User: The target is a putative transcriptional regulator from Actinomycetes: MRNEVRRLRTEQGWTQVQFAEALGVSRQTVNALETGKYDPSLPLAFRISHLFSIPLETIFFPGEHDSPPTGGKR

The starting binder is a nanobody: QVQLQESGGGLVQPGGSLRLSCAASGFTFSENIMNWVRQAPEKGLEWVSAISAGYGQTYYKDSVKGRFTVSRDNAKNTLYLQMNSLKPEDAAQYYCAKAGGGREDGFAYRGQGTQVTVSS

Computed backbone of the complex, before any changes:
């Protein structure tokens, strides 16, 4: 999933290790997320959104080629 | 210009408490993520805690969770770190920091720091 996580982390001056500690995940998870190879869980995505105080949809960009949202229509 | 001035450090016994303050100016404090970082002699800079803008969501290094509390007063442009149950390994120069400079090596905007010493 395309995202801005690496940009936002580096703007704050955090290493991947420091960022992983803040989020409660491994450094390997942060690296996989930043390279687009890992789709975060919804709770992790919100923790990142809250950390940076910006909307989730400005950080993570499921494209038209990604799986449809799992929440269904209401 | 960004200015950050830490205070509140001192000498404390193991198990003691200190409250650090950081006066901020030269930027919109309430819109910035603020951080506490520390450096012990001959060691690199270590991230300790962060507080987000707006709602003030807090984040901690695992080794300080439950002992340290970060807070902010946006009306006074002041960042705080309440440190309880202090241990000898917490002794360091403590800095408040904001993001900037576009550098991933760290917290380019930080003050002169305040020394925390935990005596035996």
């Amino acid at each position: 999933m395309r995202n801005e996580v690496r940009r936002l982390r580096t703007e704050q001056g955090w290493t991947q290790v420091q960022f992983a500690e803040a989020l409660g995940v491994s450094r390997q998870t942060v690296n996989a997320l930043e390279t687009g190879k890992y789709d975060p869980s919804l709770p992790l995505a919100f923790r990142i959104s809250h950390l940076f105080s910006i909307p989730l949809e400005t950080i993570f960009f499921p494209g038209e080629h990604d799986s449809p949202p799992t929440g269904g229509k209401r | 210009q960004v200015q950050l001035q830490e205070s509140g450090g001192g000498l404390v016994q193991p198990g003691g408490s200190l409250r650090l303050s950081c006066a901020a100016s030269g930027f919109t404090f309430s819109e910035n993520i603020m951080n506490w970082v520390r450096q012990a002699p001959e060691k690199g800079l270590e991230w300790v805690s962060a507080i987000s803008a707006g709602y003030g969501q807090t984040y901690y290094k695992d080794s300080v969770k439950g002992r340290f509390t970060v807070s902010r007063d946006n009306a006074k442009n002041t960042l705080y770190l309440q440190m309880n149950s202090l241990k000898p390994e917490d002794a360091a120069q403590y800095y408040c920091a904001k993001a900037g400079g576009g550098r991933e090596d760290g917290f380019a905007y930080r003050g002169q720091g305040t020394q925390v010493t935990v005596s035996s």

Where do they meet?

Reply: The site spans two mostly helical stretches of the target, Arg9 to Ala22 and Arg47 to Ser53, with Gly13, Trp14, Thr15 and Ser53 in loops. The binder's CDR3 and framework face the first stretch, CDR2 mainly faces the second, and CDR1 reaches both. Numbering is sequential along each chain, not by an antibody scheme. All structures and effects on binding here come from a computer model's assessment of the interface, not from measurement.

User: The first step is E104D in CDR3, where Glu104 grazes the target's Thr10, Gly13, Trp14 and Thr15. What happens?

Reply: Predicted affinity is about the same, so the starting design stays. Asp104 only brushes target Thr15, which suggests that the other light contacts contribute little here.

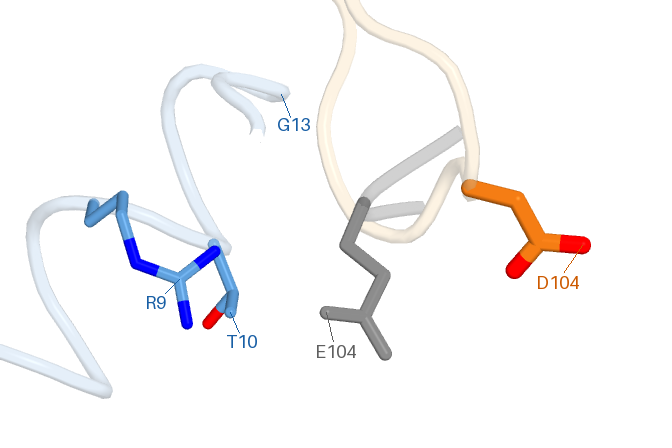
E104D beside target Arg9, Thr10 and Gly13, with the old side chain gray, the new one orange and target residues blue. In every panel, a dashed line is a polar contact in that particular model; the description keeps to bonds found in a majority of the models.

User: What about S52E? Ser52 in CDR2 rests against target Leu51.

Reply: This variant is far less likely to bind, by the model, and is dropped. No reliable pose emerges. A longer, charged side chain may fit poorly against a hydrophobic leucine.

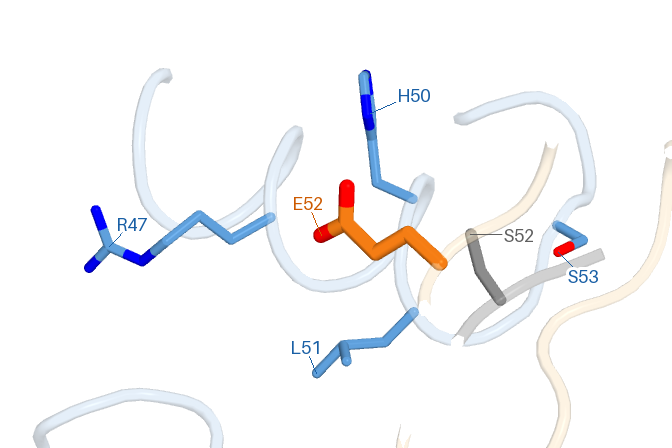
S52E with target Arg47, His50, Leu51 and Ser53.

User: Ile33 in CDR1 packs against target Phe52. How does I33S fare?

Reply: It is predicted to destabilize the complex severely, so Ile33 stays. The model cannot place this binder with confidence. Small, polar serine probably gives up hydrophobic packing on the aromatic ring.

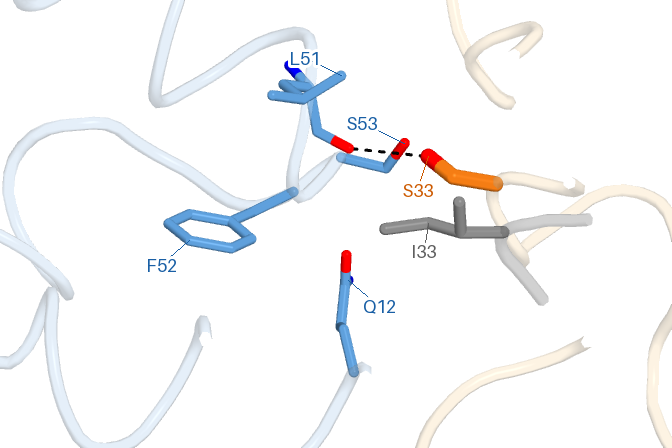
I33S with target Gln12, Leu51, Phe52 and Ser53.

User: And S52T with A53G? In CDR2, Ser52 touches target Leu51, while the backbone of Ala53 hydrogen-bonds to target Ser53.

Reply: The pair is expected to reduce affinity greatly and is discarded. The pose is uncertain. Threonine's extra methyl might crowd the site, or glycine might loosen the loop, but their effects cannot be separated.

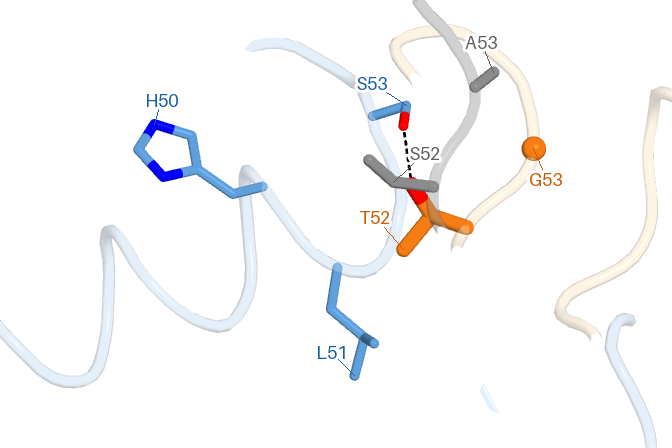
S52T and A53G with target His50, Leu51 and Ser53.

User: What do S52L and Q57S do together? Ser52 lies on target Leu51, and Gln57, also in CDR2, on target His50.

Reply: By the model, binding becomes much less likely, and neither is kept. There is no dependable pose to inspect. Leucine may be too bulky despite being hydrophobic, and serine may be too short to reach the histidine.

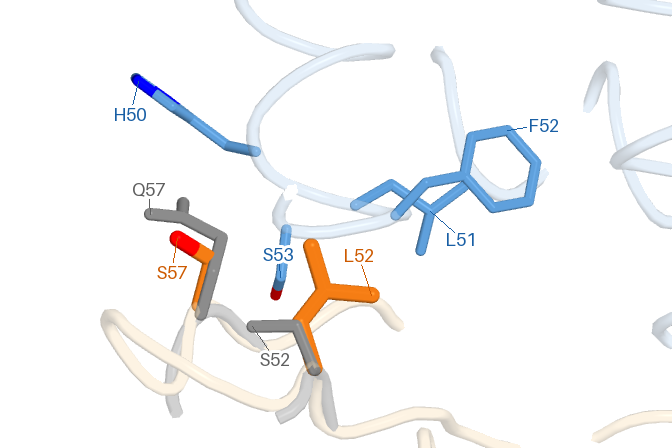
S52L and Q57S, laid onto the earlier design's pose, with target His50, Leu51, Phe52 and Ser53.

User: Arg103 in CDR3 skims target Thr10 and Gly13. What does R103Y do?

Reply: The complex's predicted stability hardly changes, so Arg103 remains. Tyr103 just reaches target Thr10, and elsewhere binder Ile33 gains packing on target Trp14. Position 103 seems too peripheral to matter much.

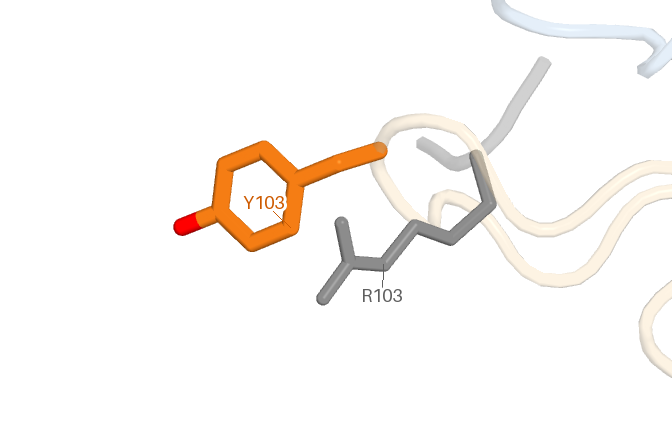
R103Y, with no target residue near enough to be drawn.

User: What about Q57Y with Y59F in CDR2? Gln57 contacts target His50. Tyr59 packs against target Ala22 and Leu51 and hydrogen-bonds to the target's backbone at Arg47 and Leu51.

Reply: Together they are expected to enhance affinity, and this becomes the best design so far. Tyr57 keeps the contact with target His50, while Phe59 loses the hydrogen bonds and packs against target Arg47, His50 and Leu51. Two aromatic rings around the histidine may more than repay the lost hydroxyl, though neither substitution can be credited alone.

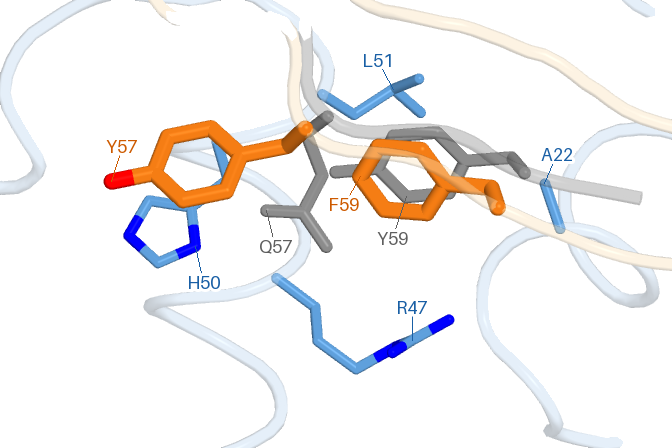
Q57Y and Y59F with target Ala22, Arg47, His50 and Leu51.

User: On that design, how does S52R with G102M fare? Ser52 sits against target Leu51, and Gly102 in CDR3 lightly touches target Thr10 and Glu11.

Reply: Strong destabilization is predicted, so both are dropped. The model settles on no trustworthy pose. An oversized residue at binder position 52 would fit the earlier steps, although the methionine could also contribute.

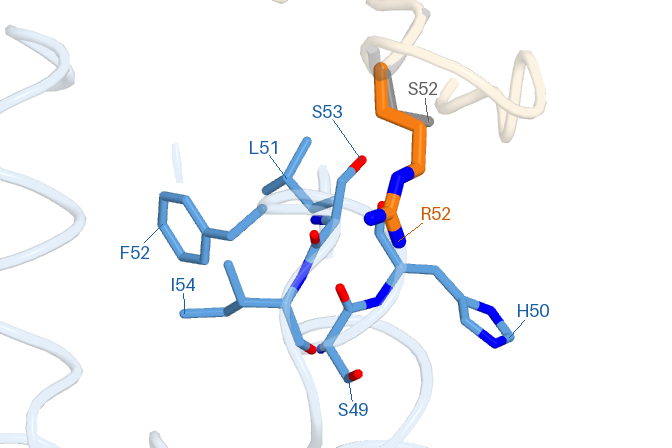
S52R, laid onto the earlier design's pose, with target Ser49 through Ile54.

User: Asp105 in CDR3 makes only faint contact with target Gly13. What follows from D105G?

Reply: The variant is more likely to bind, by the model, and is now the best design so far. Gly105 forms a backbone-to-backbone hydrogen bond with target Gly13. Losing the side chain probably lets the two loops approach more closely, or permits a turn that aspartate disfavors.

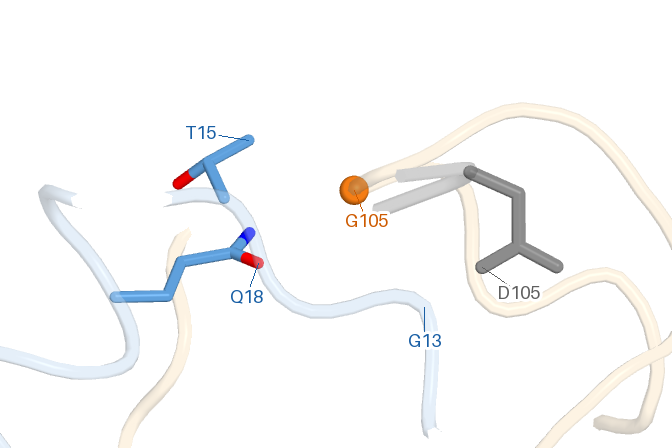
D105G with target Gly13, Thr15 and Gln18.

User: And Y57I, where the binder's Tyr57 leans on target His50?

Reply: This is expected to reduce affinity, so Tyr57 stays. Ile57 still touches target His50, but binder Phe59 no longer does, and the backbone hydrogen bond to target Ser53 moves from binder Ala53 to Gly54. Replacing a flat ring with a branched side chain appears to shift CDR2.

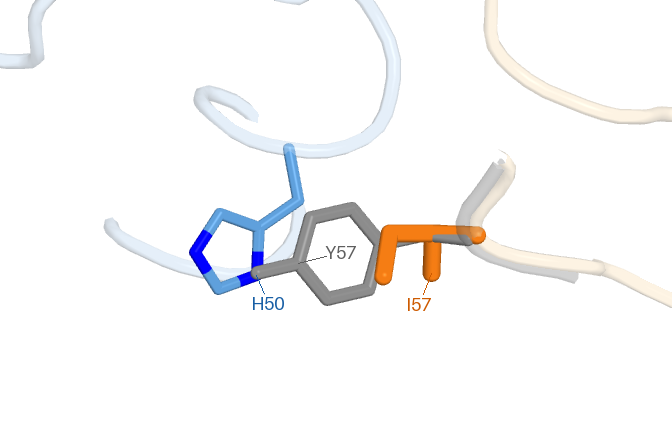
Y57I with target His50.

User: What about I33V with A99R? Binder Ile33 now packs against target Gln12, Trp14 and Phe52, and Ala99 in CDR3 against target Gln12.

Reply: The model makes this variant far less likely to bind, and it is set aside. Its placement is too uncertain to give contacts. Valine may underfill the aromatic patch, arginine may crowd target Gln12, or both.

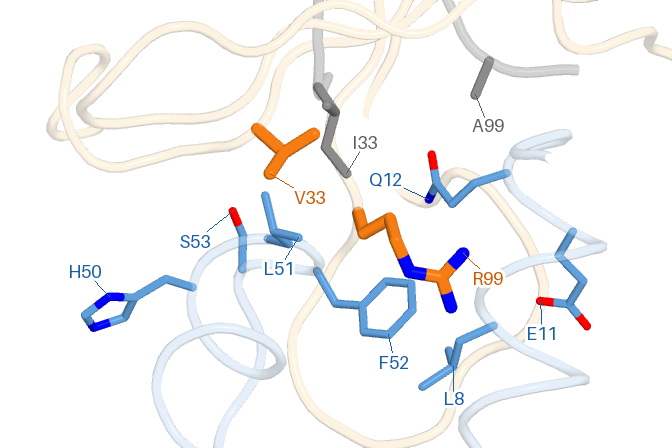
I33V and A99R with target residues including Glu11, Gln12, Leu51 and Phe52.

User: How do G100E and G105Y fare in CDR3? Gly100 grazes target Glu11 and Gln12, and Gly105 has its backbone hydrogen bond to target Gly13.

Reply: They are predicted to destabilize the complex greatly, so both glycines stay. Glu100 only brushes target Glu11, Gln12 and Gly13, and Tyr105 holds no consistent contact. The lost hydrogen bond is one plausible cause, and repulsion between binder Glu100 and target Glu11 is another.

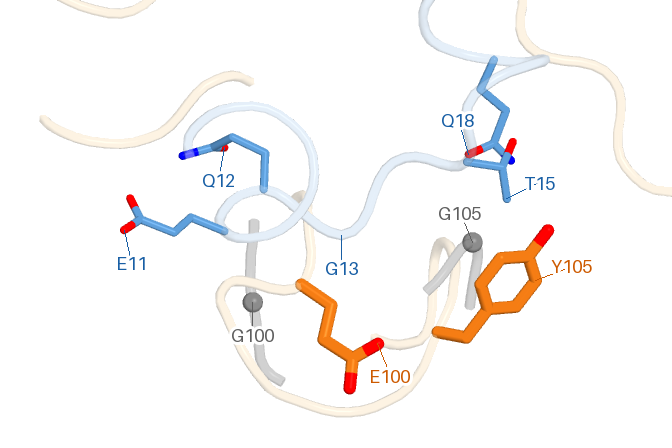
G100E and G105Y with target Glu11, Gln12, Gly13, Thr15 and Gln18.

User: What does S52K do alone, at the binder's contact with target Leu51?

Reply: Affinity is expected to fall sharply, and Ser52 is retained. No convincing pose is found. Acidic and basic replacements both fare badly, as do the pairs containing threonine or leucine, so size looks a likelier problem than charge.

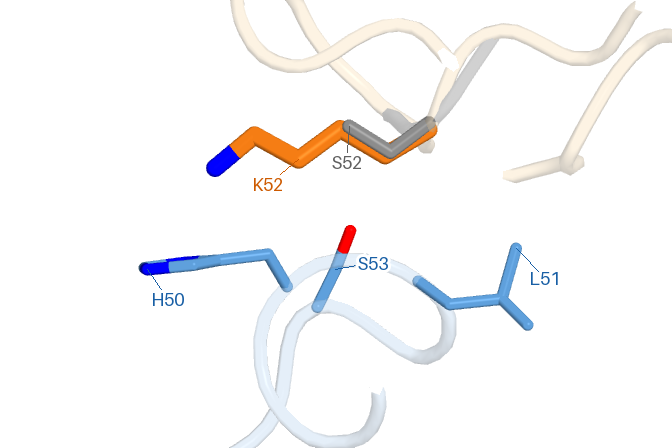
S52K with target His50, Leu51 and Ser53.

User: Binder Ala99 rests on target Gln12. What happens with A99G?

Reply: It is predicted to stabilize the complex and joins the best design so far. Gly99 only skims target Glu11 and Gln12, but binder Glu104 gains packing on target Gly13. Removing the methyl may let CDR3 as a whole settle against the target.

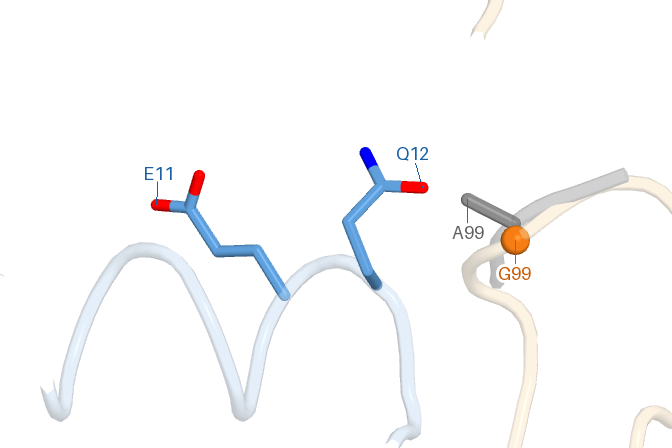
A99G with target Glu11 and Gln12.

User: And F107W? Phe107 in CDR3 packs against target Trp14 and Gln18.

Reply: Binding is much less likely, by the model, so Phe107 stays. Trp107 touches the same residues, so the contacts do not explain the loss. The larger ring may be harder to accommodate.

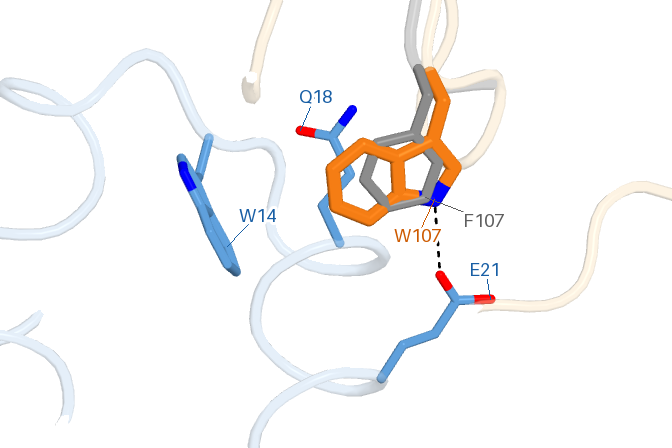
F107W, with the old binder laid onto the new pose, beside target Trp14, Gln18 and Glu21.

User: Binder Tyr57 lies against target His50. What does Y57F do?

Reply: Expected affinity is essentially unchanged, and Tyr57 is kept. Phe57 packs on the same histidine. Taken with the isoleucine result, this suggests that the ring matters and the hydroxyl is dispensable.

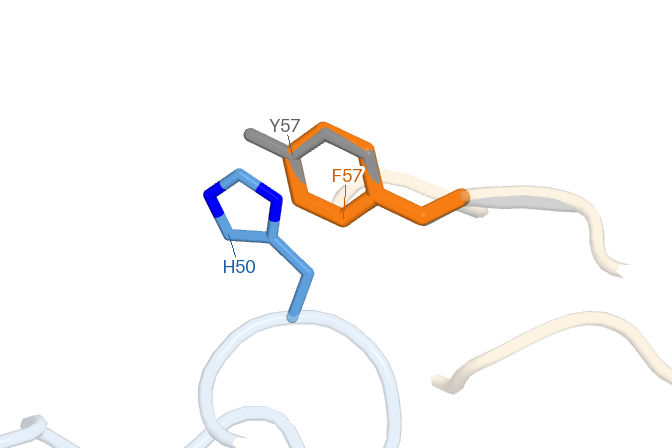
Y57F with target His50.

User: Which design is best overall?

Reply: The one carrying Q57Y, Y59F, A99G and D105G: QVQLQESGGGLVQPGGSLRLSCAASGFTFSENIMNWVRQAPEKGLEWVSAISAGYGYTFYKDSVKGRFTVSRDNAKNTLYLQMNSLKPEDAAQYYCAKGGGGREGGFAYRGQGTQVTVSS

By the model, it is far more likely to bind than the starting design, and its interface is predicted with confidence.

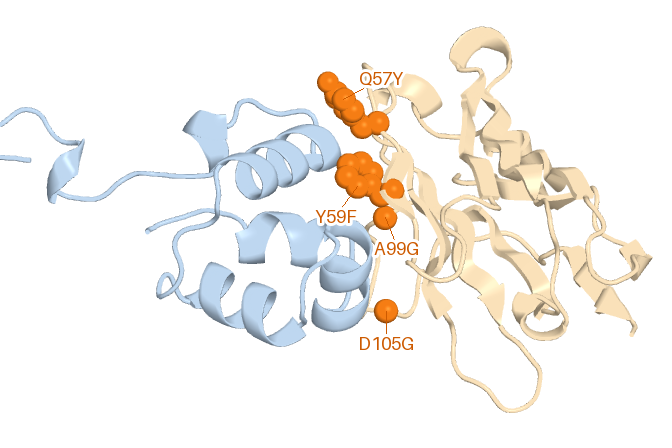
The whole final complex, with the target pale blue, the binder pale orange and side chains that differ from the start as orange spheres.

User: What does this target want from a binder?

Reply: The predictions favor aromatic rings at binder positions 57 and 59 around target His50, with tyrosine or phenylalanine at 57, and with Phe59 also covering target Ala22, Arg47 and Leu51. They favor a small serine at binder position 52, against that leucine. Target Trp14 is met by the binder's hydrophobic Ile33 and Phe107, and Ile33 also reaches target Phe52.

In CDR3 they favor glycine at 99 and 105, apparently for a close backbone fit. In the best design, binder Gly100 and Gly105 hydrogen-bond to the backbone of target Gln12 and Gly13, and binder Glu104 forms a salt bridge with target Arg9. Other contacts are present but never varied: binder Asn35 hydrogen-bonds to target Trp14, framework Trp47 packs against target Gln18, Glu21 and Ala22, and framework Lys61 pairs with target Glu21.

On the binder, the predictions argue against larger residues at 52, serine at 33, isoleucine at 57 and tryptophan at 107. Bulky side chains at 99, 100 and 105 also look unfavorable, though that evidence comes mostly from paired substitutions.